# Tuning a nanobody against a bacterial addiction module toxin

A tyrosine set among lysines stands out on one helix of this bacterial addiction module toxin, offering an aromatic ring and a hydroxyl in a charged neighbourhood. The toxin was the target for a 126-residue nanobody, and each candidate was made from, and compared with, the best design so far. All structures and binding outcomes here were computed, and none was measured.

Target sequence: MYQVKFTSAFKKSYKRIKKRGLEMALLDEVIEKLRLGQTLEEKYRDHELKGNFVGFRECHIKPDWLLIYLIEDDILTLTLADTGSHADLFKM

Starting nanobody: EVQLQASGGGLVQAGGSLRLSCAASGRTVSLRPFAWFRQAPGKEREFVTAINYDGDSTSYTDSVKGRFTISRDNAKNTVYLEMNSLKPEDTAVYYCATSRNVGDFDSVDEADYYYWGQGTQVTVSS

The two are predicted to dock like this:
Amino acid sequence: MYQVKFTSAFKKSYKRIKKRGLEMALLDEVIEKLRLGQTLEEKYRDHELKGNFVGFRECHIKPDWLLIYLIEDDILTLTLADTGSHADLFKM
Amino acid sequence: EVQLQASGGGLVQAGGSLRLSCAASGRTVSLRPFAWFRQAPGKEREFVTAINYDGDSTSYTDSVKGRFTISRDNAKNTVYLEMNSLKPEDTAVYYCATSRNVGDFDSVDEADYYYWGQGTQVTVSS
């Protein structure tokens, strides 16, 4: 079981995604799986991020709905860093 | 599915104290904000206090500041409202409520809360 933290960026992105009418129960389900330390199924395409996001992971709630998160096993903490579409998260 | 059960209400004399409990069940209740609202006879339901998922953020309506304390115990999935120095104007049905999804914050706005308990009556006699 991990202690969960939500970043300010995640909270802002969460509100934006919710206003779009996306099915928030899908995100809730993935968060609970991660909190319990469960391995995500292959459909979520969970993987490590590179570059400036070293240590962070990305999974796909849906093909264009991402969750960026960090697990710190030494302090048993799951940080939910951001969420949204590819355009939302990586827009230049 | 989230279910909330408020309890601890009763009759108390002015100046007295009560502790309300809100027992929560369902998935992810430990990751949700909770609030207490109250509705006095003939009045609209009003915000009383709220607490964020981890307890680090709390807010109170002005009329209860310094007298009421919200807290939560995530091991028991229970939220508490300690009410001290009670006044007749605190007489109301008290409702606990929580958000529809995880990731929401504590809020003063009734519209941000989706799941509601039945309420518990608090009556403060003069």

Numbering runs sequentially along each chain, without an antibody scheme, and all substitutions are in the nanobody.

1. D104E lengthened an acidic side chain in CDR3. The starting design had no reliable placement on the toxin, so its contacts were unknown. The predicted call: worse. The candidate could not be placed either, leaving the decline unexplained.

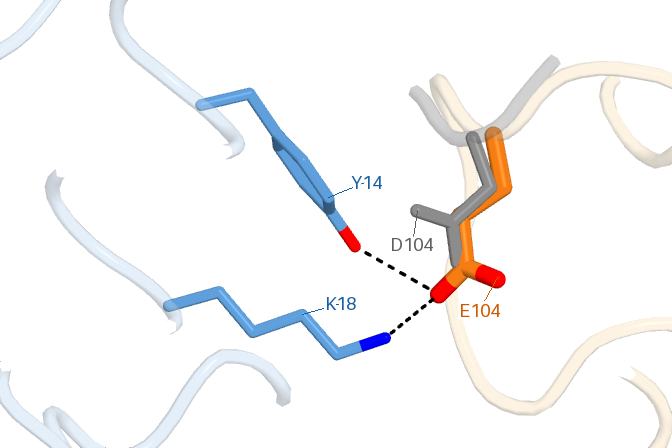
D104E near target Y14 and K18, with the old side chain gray, the new one orange and target residues blue. Only one of the repeated predictions is pictured each time, with dashes for its possible hydrogen bonds; the text counts only contacts that most of the models share.

2. T28K in CDR1 came with N101Y, G103V and F105T in CDR3, all at positions without known contacts. The set is worth a look because it impaired predicted binding. No dependable pose emerged, and no single substitution could be blamed.

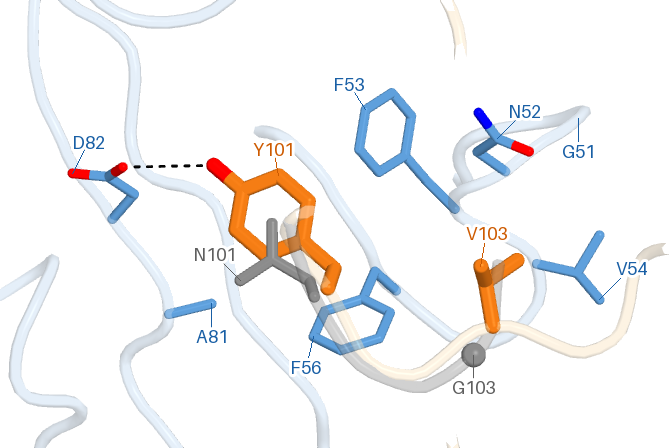
N101Y and G103V near target residues including F53, V54 and F56, with the old binder laid onto the new pose.

3. R27K, T28I, L31F and F105P altered the same two loops, again with no contacts to go on. The computed outcome was a decline. The binding geometry stayed uncertain and offered no explanation.

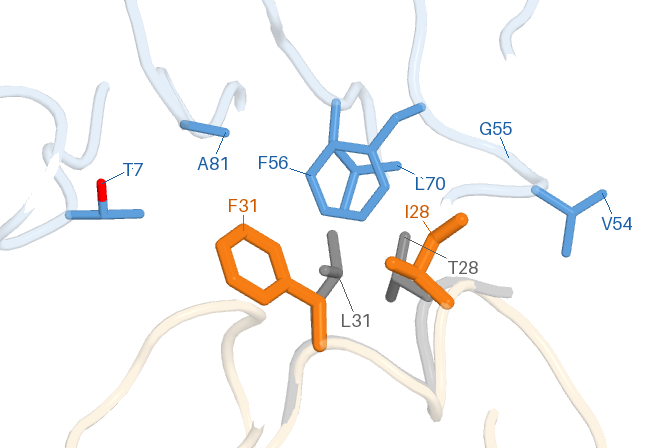
L31F and T28I near target residues including V54, F56 and L70, with the old binder laid onto the new pose.

4. D56Y exchanged a CDR2 acid, whose partners were unknown, for an aromatic ring. The modelled call: worse. This candidate also lacked a credible pose, and the starting design remained the best so far.

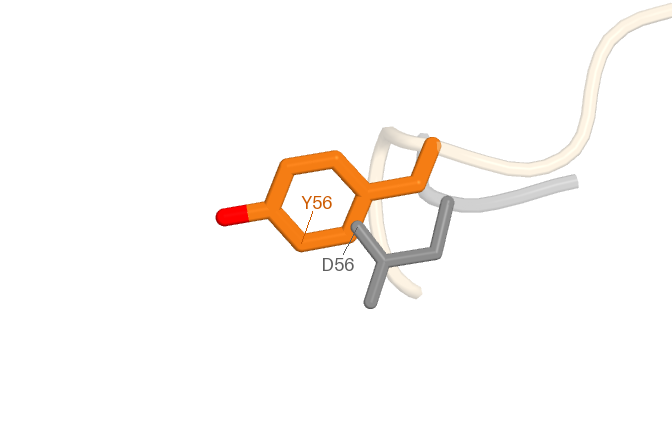
D56Y, with no target residue close enough to be drawn.

5. P33R, N52S, D56Y and F105W changed all three loops of the still unplaced nanobody. They merit a look because they improved predicted binding, and all were carried forward. A defined pose appeared, with W105 against target F6, F10, K11 and Y14, while the other three made no lasting contact. An indole suits such aromatic rings and lysine methylenes, though this candidate alone could not apportion the credit.

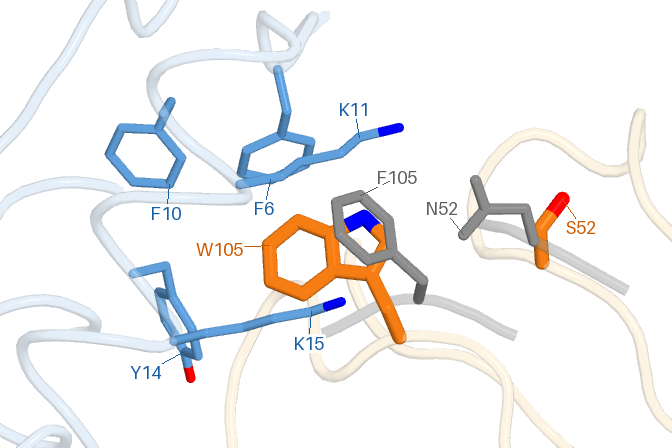
F105W and N52S, with target F6, F10, K11, Y14 and K15.

6. W105Q put a polar amide where the indole had met target F6, F10, K11 and Y14. The predicted outcome was a steep decline. The pose became uncertain, probably because glutamine could not cover this largely aromatic patch.

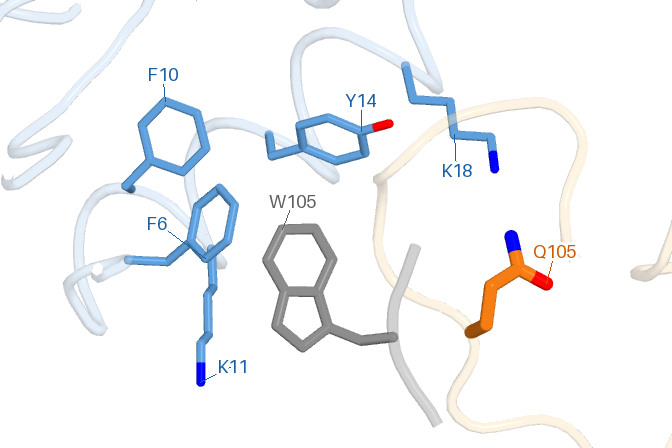
W105Q laid onto the earlier design's pose, with target F6, F10, K11, Y14 and K18.

7. V102W enlarged a CDR3 valine that rested on target F6 and D28 and hydrogen-bonded through its backbone to target Y14 and D28. The computed call: far worse. No reliable placement remained, suggesting that the space fitted a small branched side chain but not an indole.

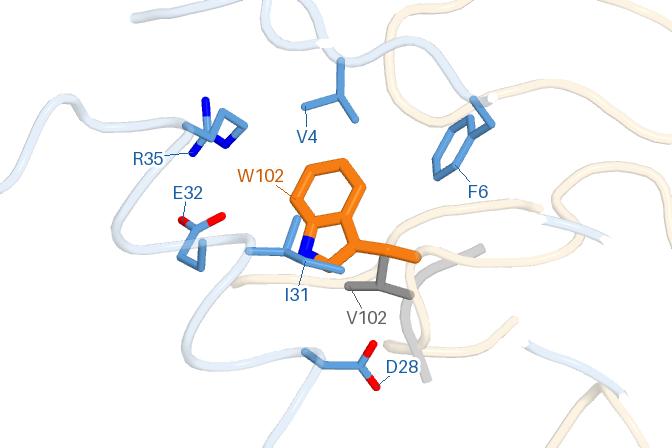
V102W among target V4, F6, D28, I31, E32 and R35.

8. W105Y offered a different aromatic to the tryptophan's partners, target F6, F10, K11 and Y14. It is instructive because it weakened predicted binding. The nanobody lost its defined pose, so a smaller ring bearing a hydroxyl apparently could not stand in for the indole.

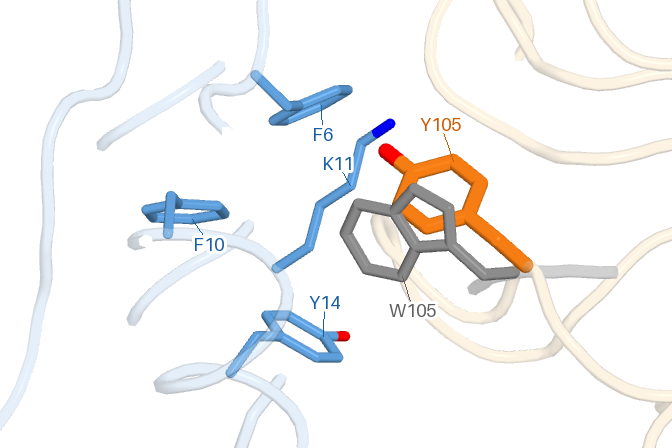
W105Y beside target F6, F10, K11 and Y14.

9. S99P replaced a serine near the base of CDR3 that had no persistent target contact. The modelled outcome was a large improvement, and it was kept. Proline made no steady contact either, but nanobody L31 gained contact with target E32, while nanobody V102 lost its backbone hydrogen bond to target Y14. Proline restricts the backbone and may have held the loop in a favorable shape.

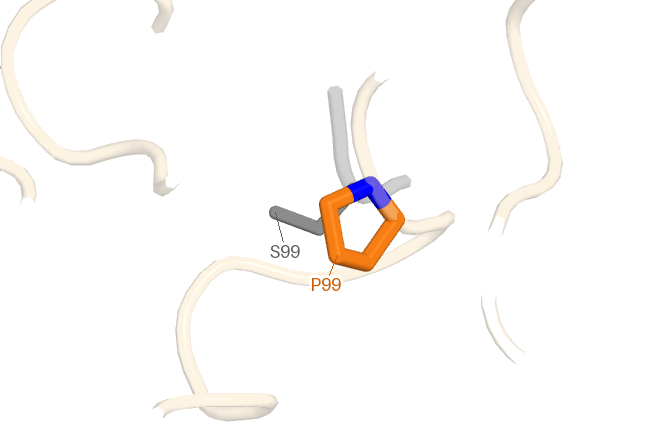
S99P, with no target residue near enough to be shown.

10. D104E was tried in this new background, where the aspartate had no regular partner on the toxin. The predicted call: better, and it was carried forward. Glutamate just grazed target K18, so its extra reach may have brought opposite charges closer, although so faint a contact is thin evidence. The same substitution had lost in candidate 1, showing how much context can matter.

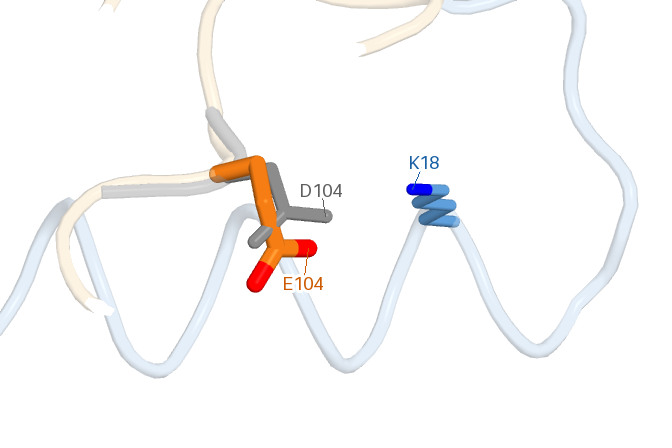
D104E beside target K18.

11. G103A added a methyl to the CDR3 glycine whose backbone hydrogen-bonded to target Y14. It deserves attention because it sharply impaired predicted binding. No trustworthy pose survived. The loop may need a backbone shape that glycine adopts easily, or there may be no room for a side chain.

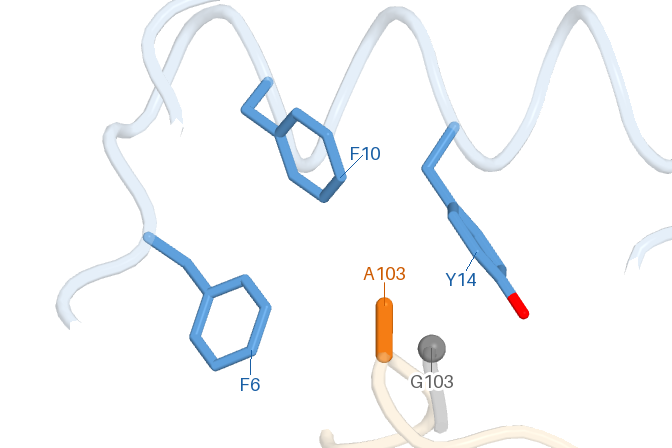
G103A near target F6, F10 and Y14.

12. T28R placed a long, positive side chain in CDR1, where threonine had lain against target D28 and E29. The computed outcome was a large decline. The nanobody could no longer be placed with confidence. Arginine's bulk perhaps outweighed any attraction to those acids.

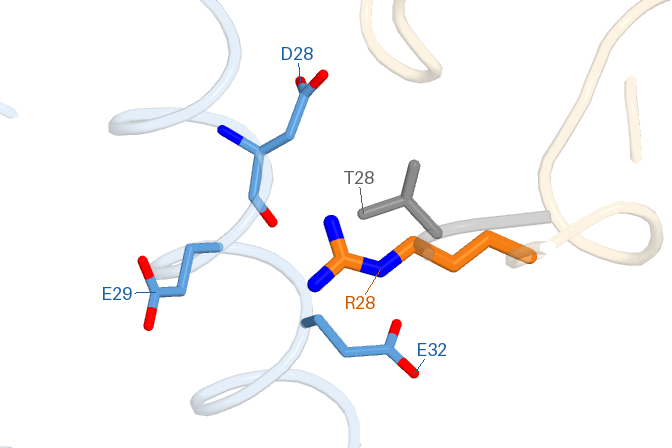
T28R near target D28, E29 and E32.

13. L31Q, Y56K, N101G and D106S came together. The leucine had nestled against target V4, I31, E32 and R35, the tyrosine had brushed target Q3, the asparagine had touched target M24, and the aspartate had no stable partner. The modelled call: far worse. The pose was unresolved. Losing leucine's nonpolar surface is a plausible cause, but it was never tested alone.

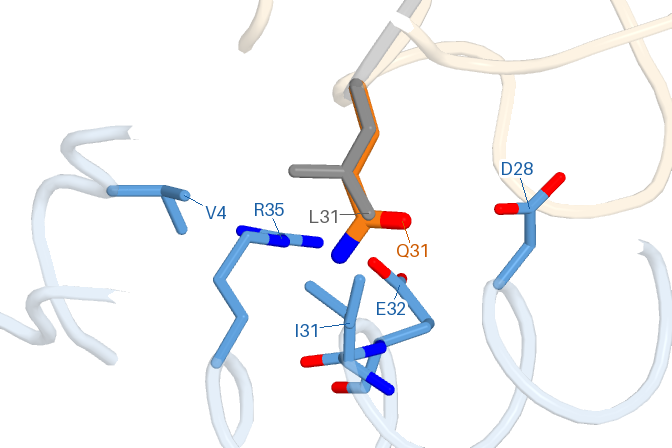
L31Q laid onto the earlier design's pose, with target V4, D28, I31, E32 and R35.

14. W105M swapped the indole, by now touching target F6, F10, K11, Y14 and K15, for a flexible nonpolar chain. It is worth examining because it greatly reduced predicted binding. With no settled pose left, hydrophobicity alone seemed insufficient here.

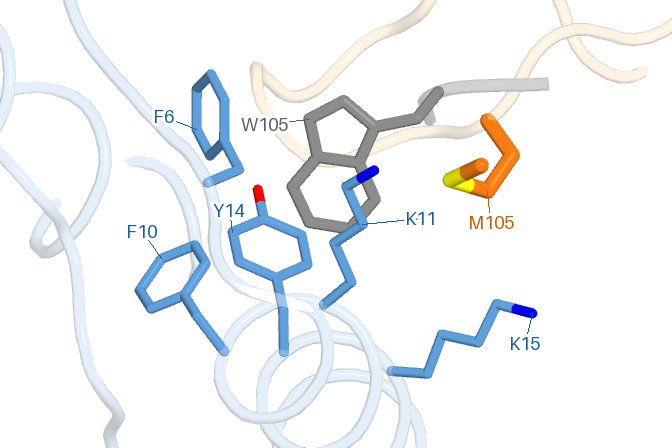
W105M with target F6, F10, K11, Y14 and K15.

15. Y53D removed a CDR2 ring that lay on target V4 and F6 and hydrogen-bonded to that valine's backbone. The predicted outcome was a severe decline. Placement became unreliable, probably because a short, charged aspartate could neither cover the target's strand nor reach the same hydrogen bond.

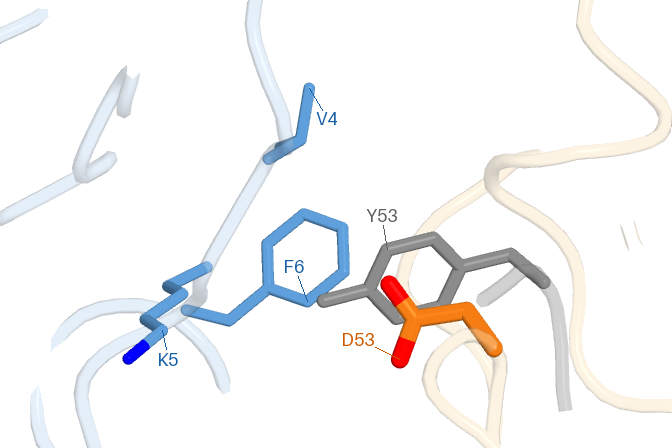
Y53D beside target V4, K5 and F6.

16. G103S gave a small polar side chain to the glycine that hydrogen-bonded to target Y14. The computed call: far worse. As with alanine, no clear pose remained, suggesting that a hydroxyl could not offset the cost of having a side chain.

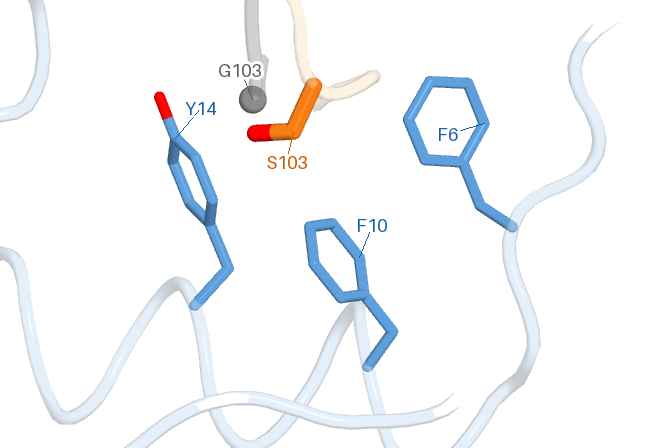
G103S near target F6, F10 and Y14.

17. Y53R, Y56D, W105F and Y114H were combined. Nanobody Y53 had engaged target V4 and F6, Y56 had skimmed target Q3, W105 had covered the aromatic patch, and Y114 had no consistent contact. The set is notable because it heavily impaired predicted binding. No dependable geometry remained. Two aromatic contacts had changed at once, and their effects could not be separated from each other or the rest.

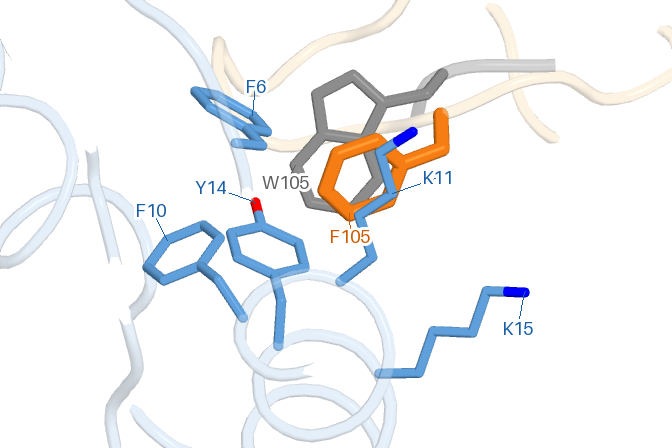
W105F, one of the combined substitutions, with target F6, F10, K11, Y14 and K15.

18. G103E introduced an acid at the glycine bonded to Y14 on the target's lysine-rich helix. The modelled outcome was a large decline. The pose was again doubtful. Nonpolar, polar and charged replacements had now fared alike, pointing to a limit of space or backbone shape.

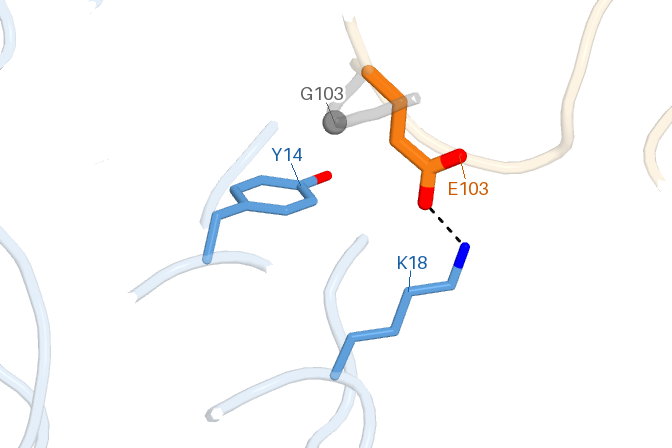
G103E near target Y14 and K18.

19. W105F alone restored the original phenylalanine where tryptophan had touched target F6, F10, K11, Y14 and K15. The predicted call: far worse. A pose persisted, but the ring reached only target F6 and K11. Nanobody R27 lost its packing and salt bridge with target E29, and G103 its hydrogen bond to target Y14. New contacts from nanobody T28, N101 and E104 to target E32, D28 and K18, respectively, did not compensate. The larger indole probably both covered the patch and seated the neighbouring loops.

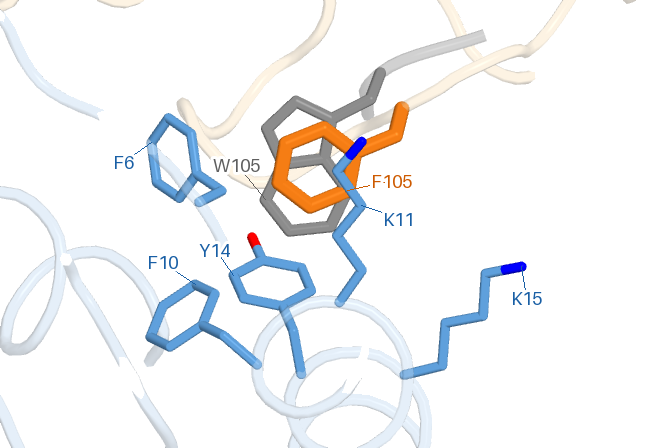
W105F beside target F6, F10, K11, Y14 and K15.

The best design overall was candidate 10, carrying P33R, N52S, D56Y, S99P, D104E and F105W. It had a confidently modelled interface and was predicted to bind far better than the start.

Final nanobody: EVQLQASGGGLVQAGGSLRLSCAASGRTVSLRRFAWFRQAPGKEREFVTAISYDGYSTSYTDSVKGRFTISRDNAKNTVYLEMNSLKPEDTAVYYCATPRNVGEWDSVDEADYYYWGQGTQVTVSS

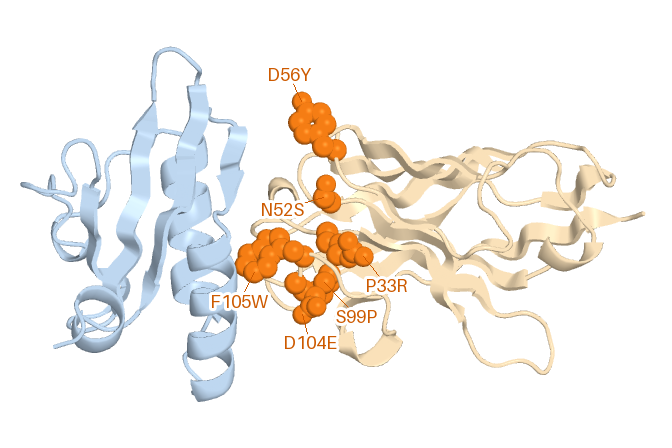
The final complex, with the target pale blue, the binder pale orange and side chains that differ from the start as orange spheres.

Against this toxin, the predictions favor tryptophan at nanobody position 105, spread across target F6, F10, K11, Y14 and K15. Beside it they favor glycine at 103, bonded to target Y14, and a compact valine at 102. Proline at 99 and glutamate at 104 were favored once a pose existed, possibly through loop shape and charge attraction. In CDR2, they favor tyrosine at 53 against the target's strand.

The rest of the modelled interface rested on nanobody R27 pairing with target E29, a small T28 against target D28 and E29, a nonpolar L31 against target V4, I31, E32 and R35, and N101 against target M24. Of these, only position 28 was varied alone. The predictions argue against shrinking the side chain at 105, adding one at 103, putting bulk at 102 or 28, or replacing the ring at 53 with an acid.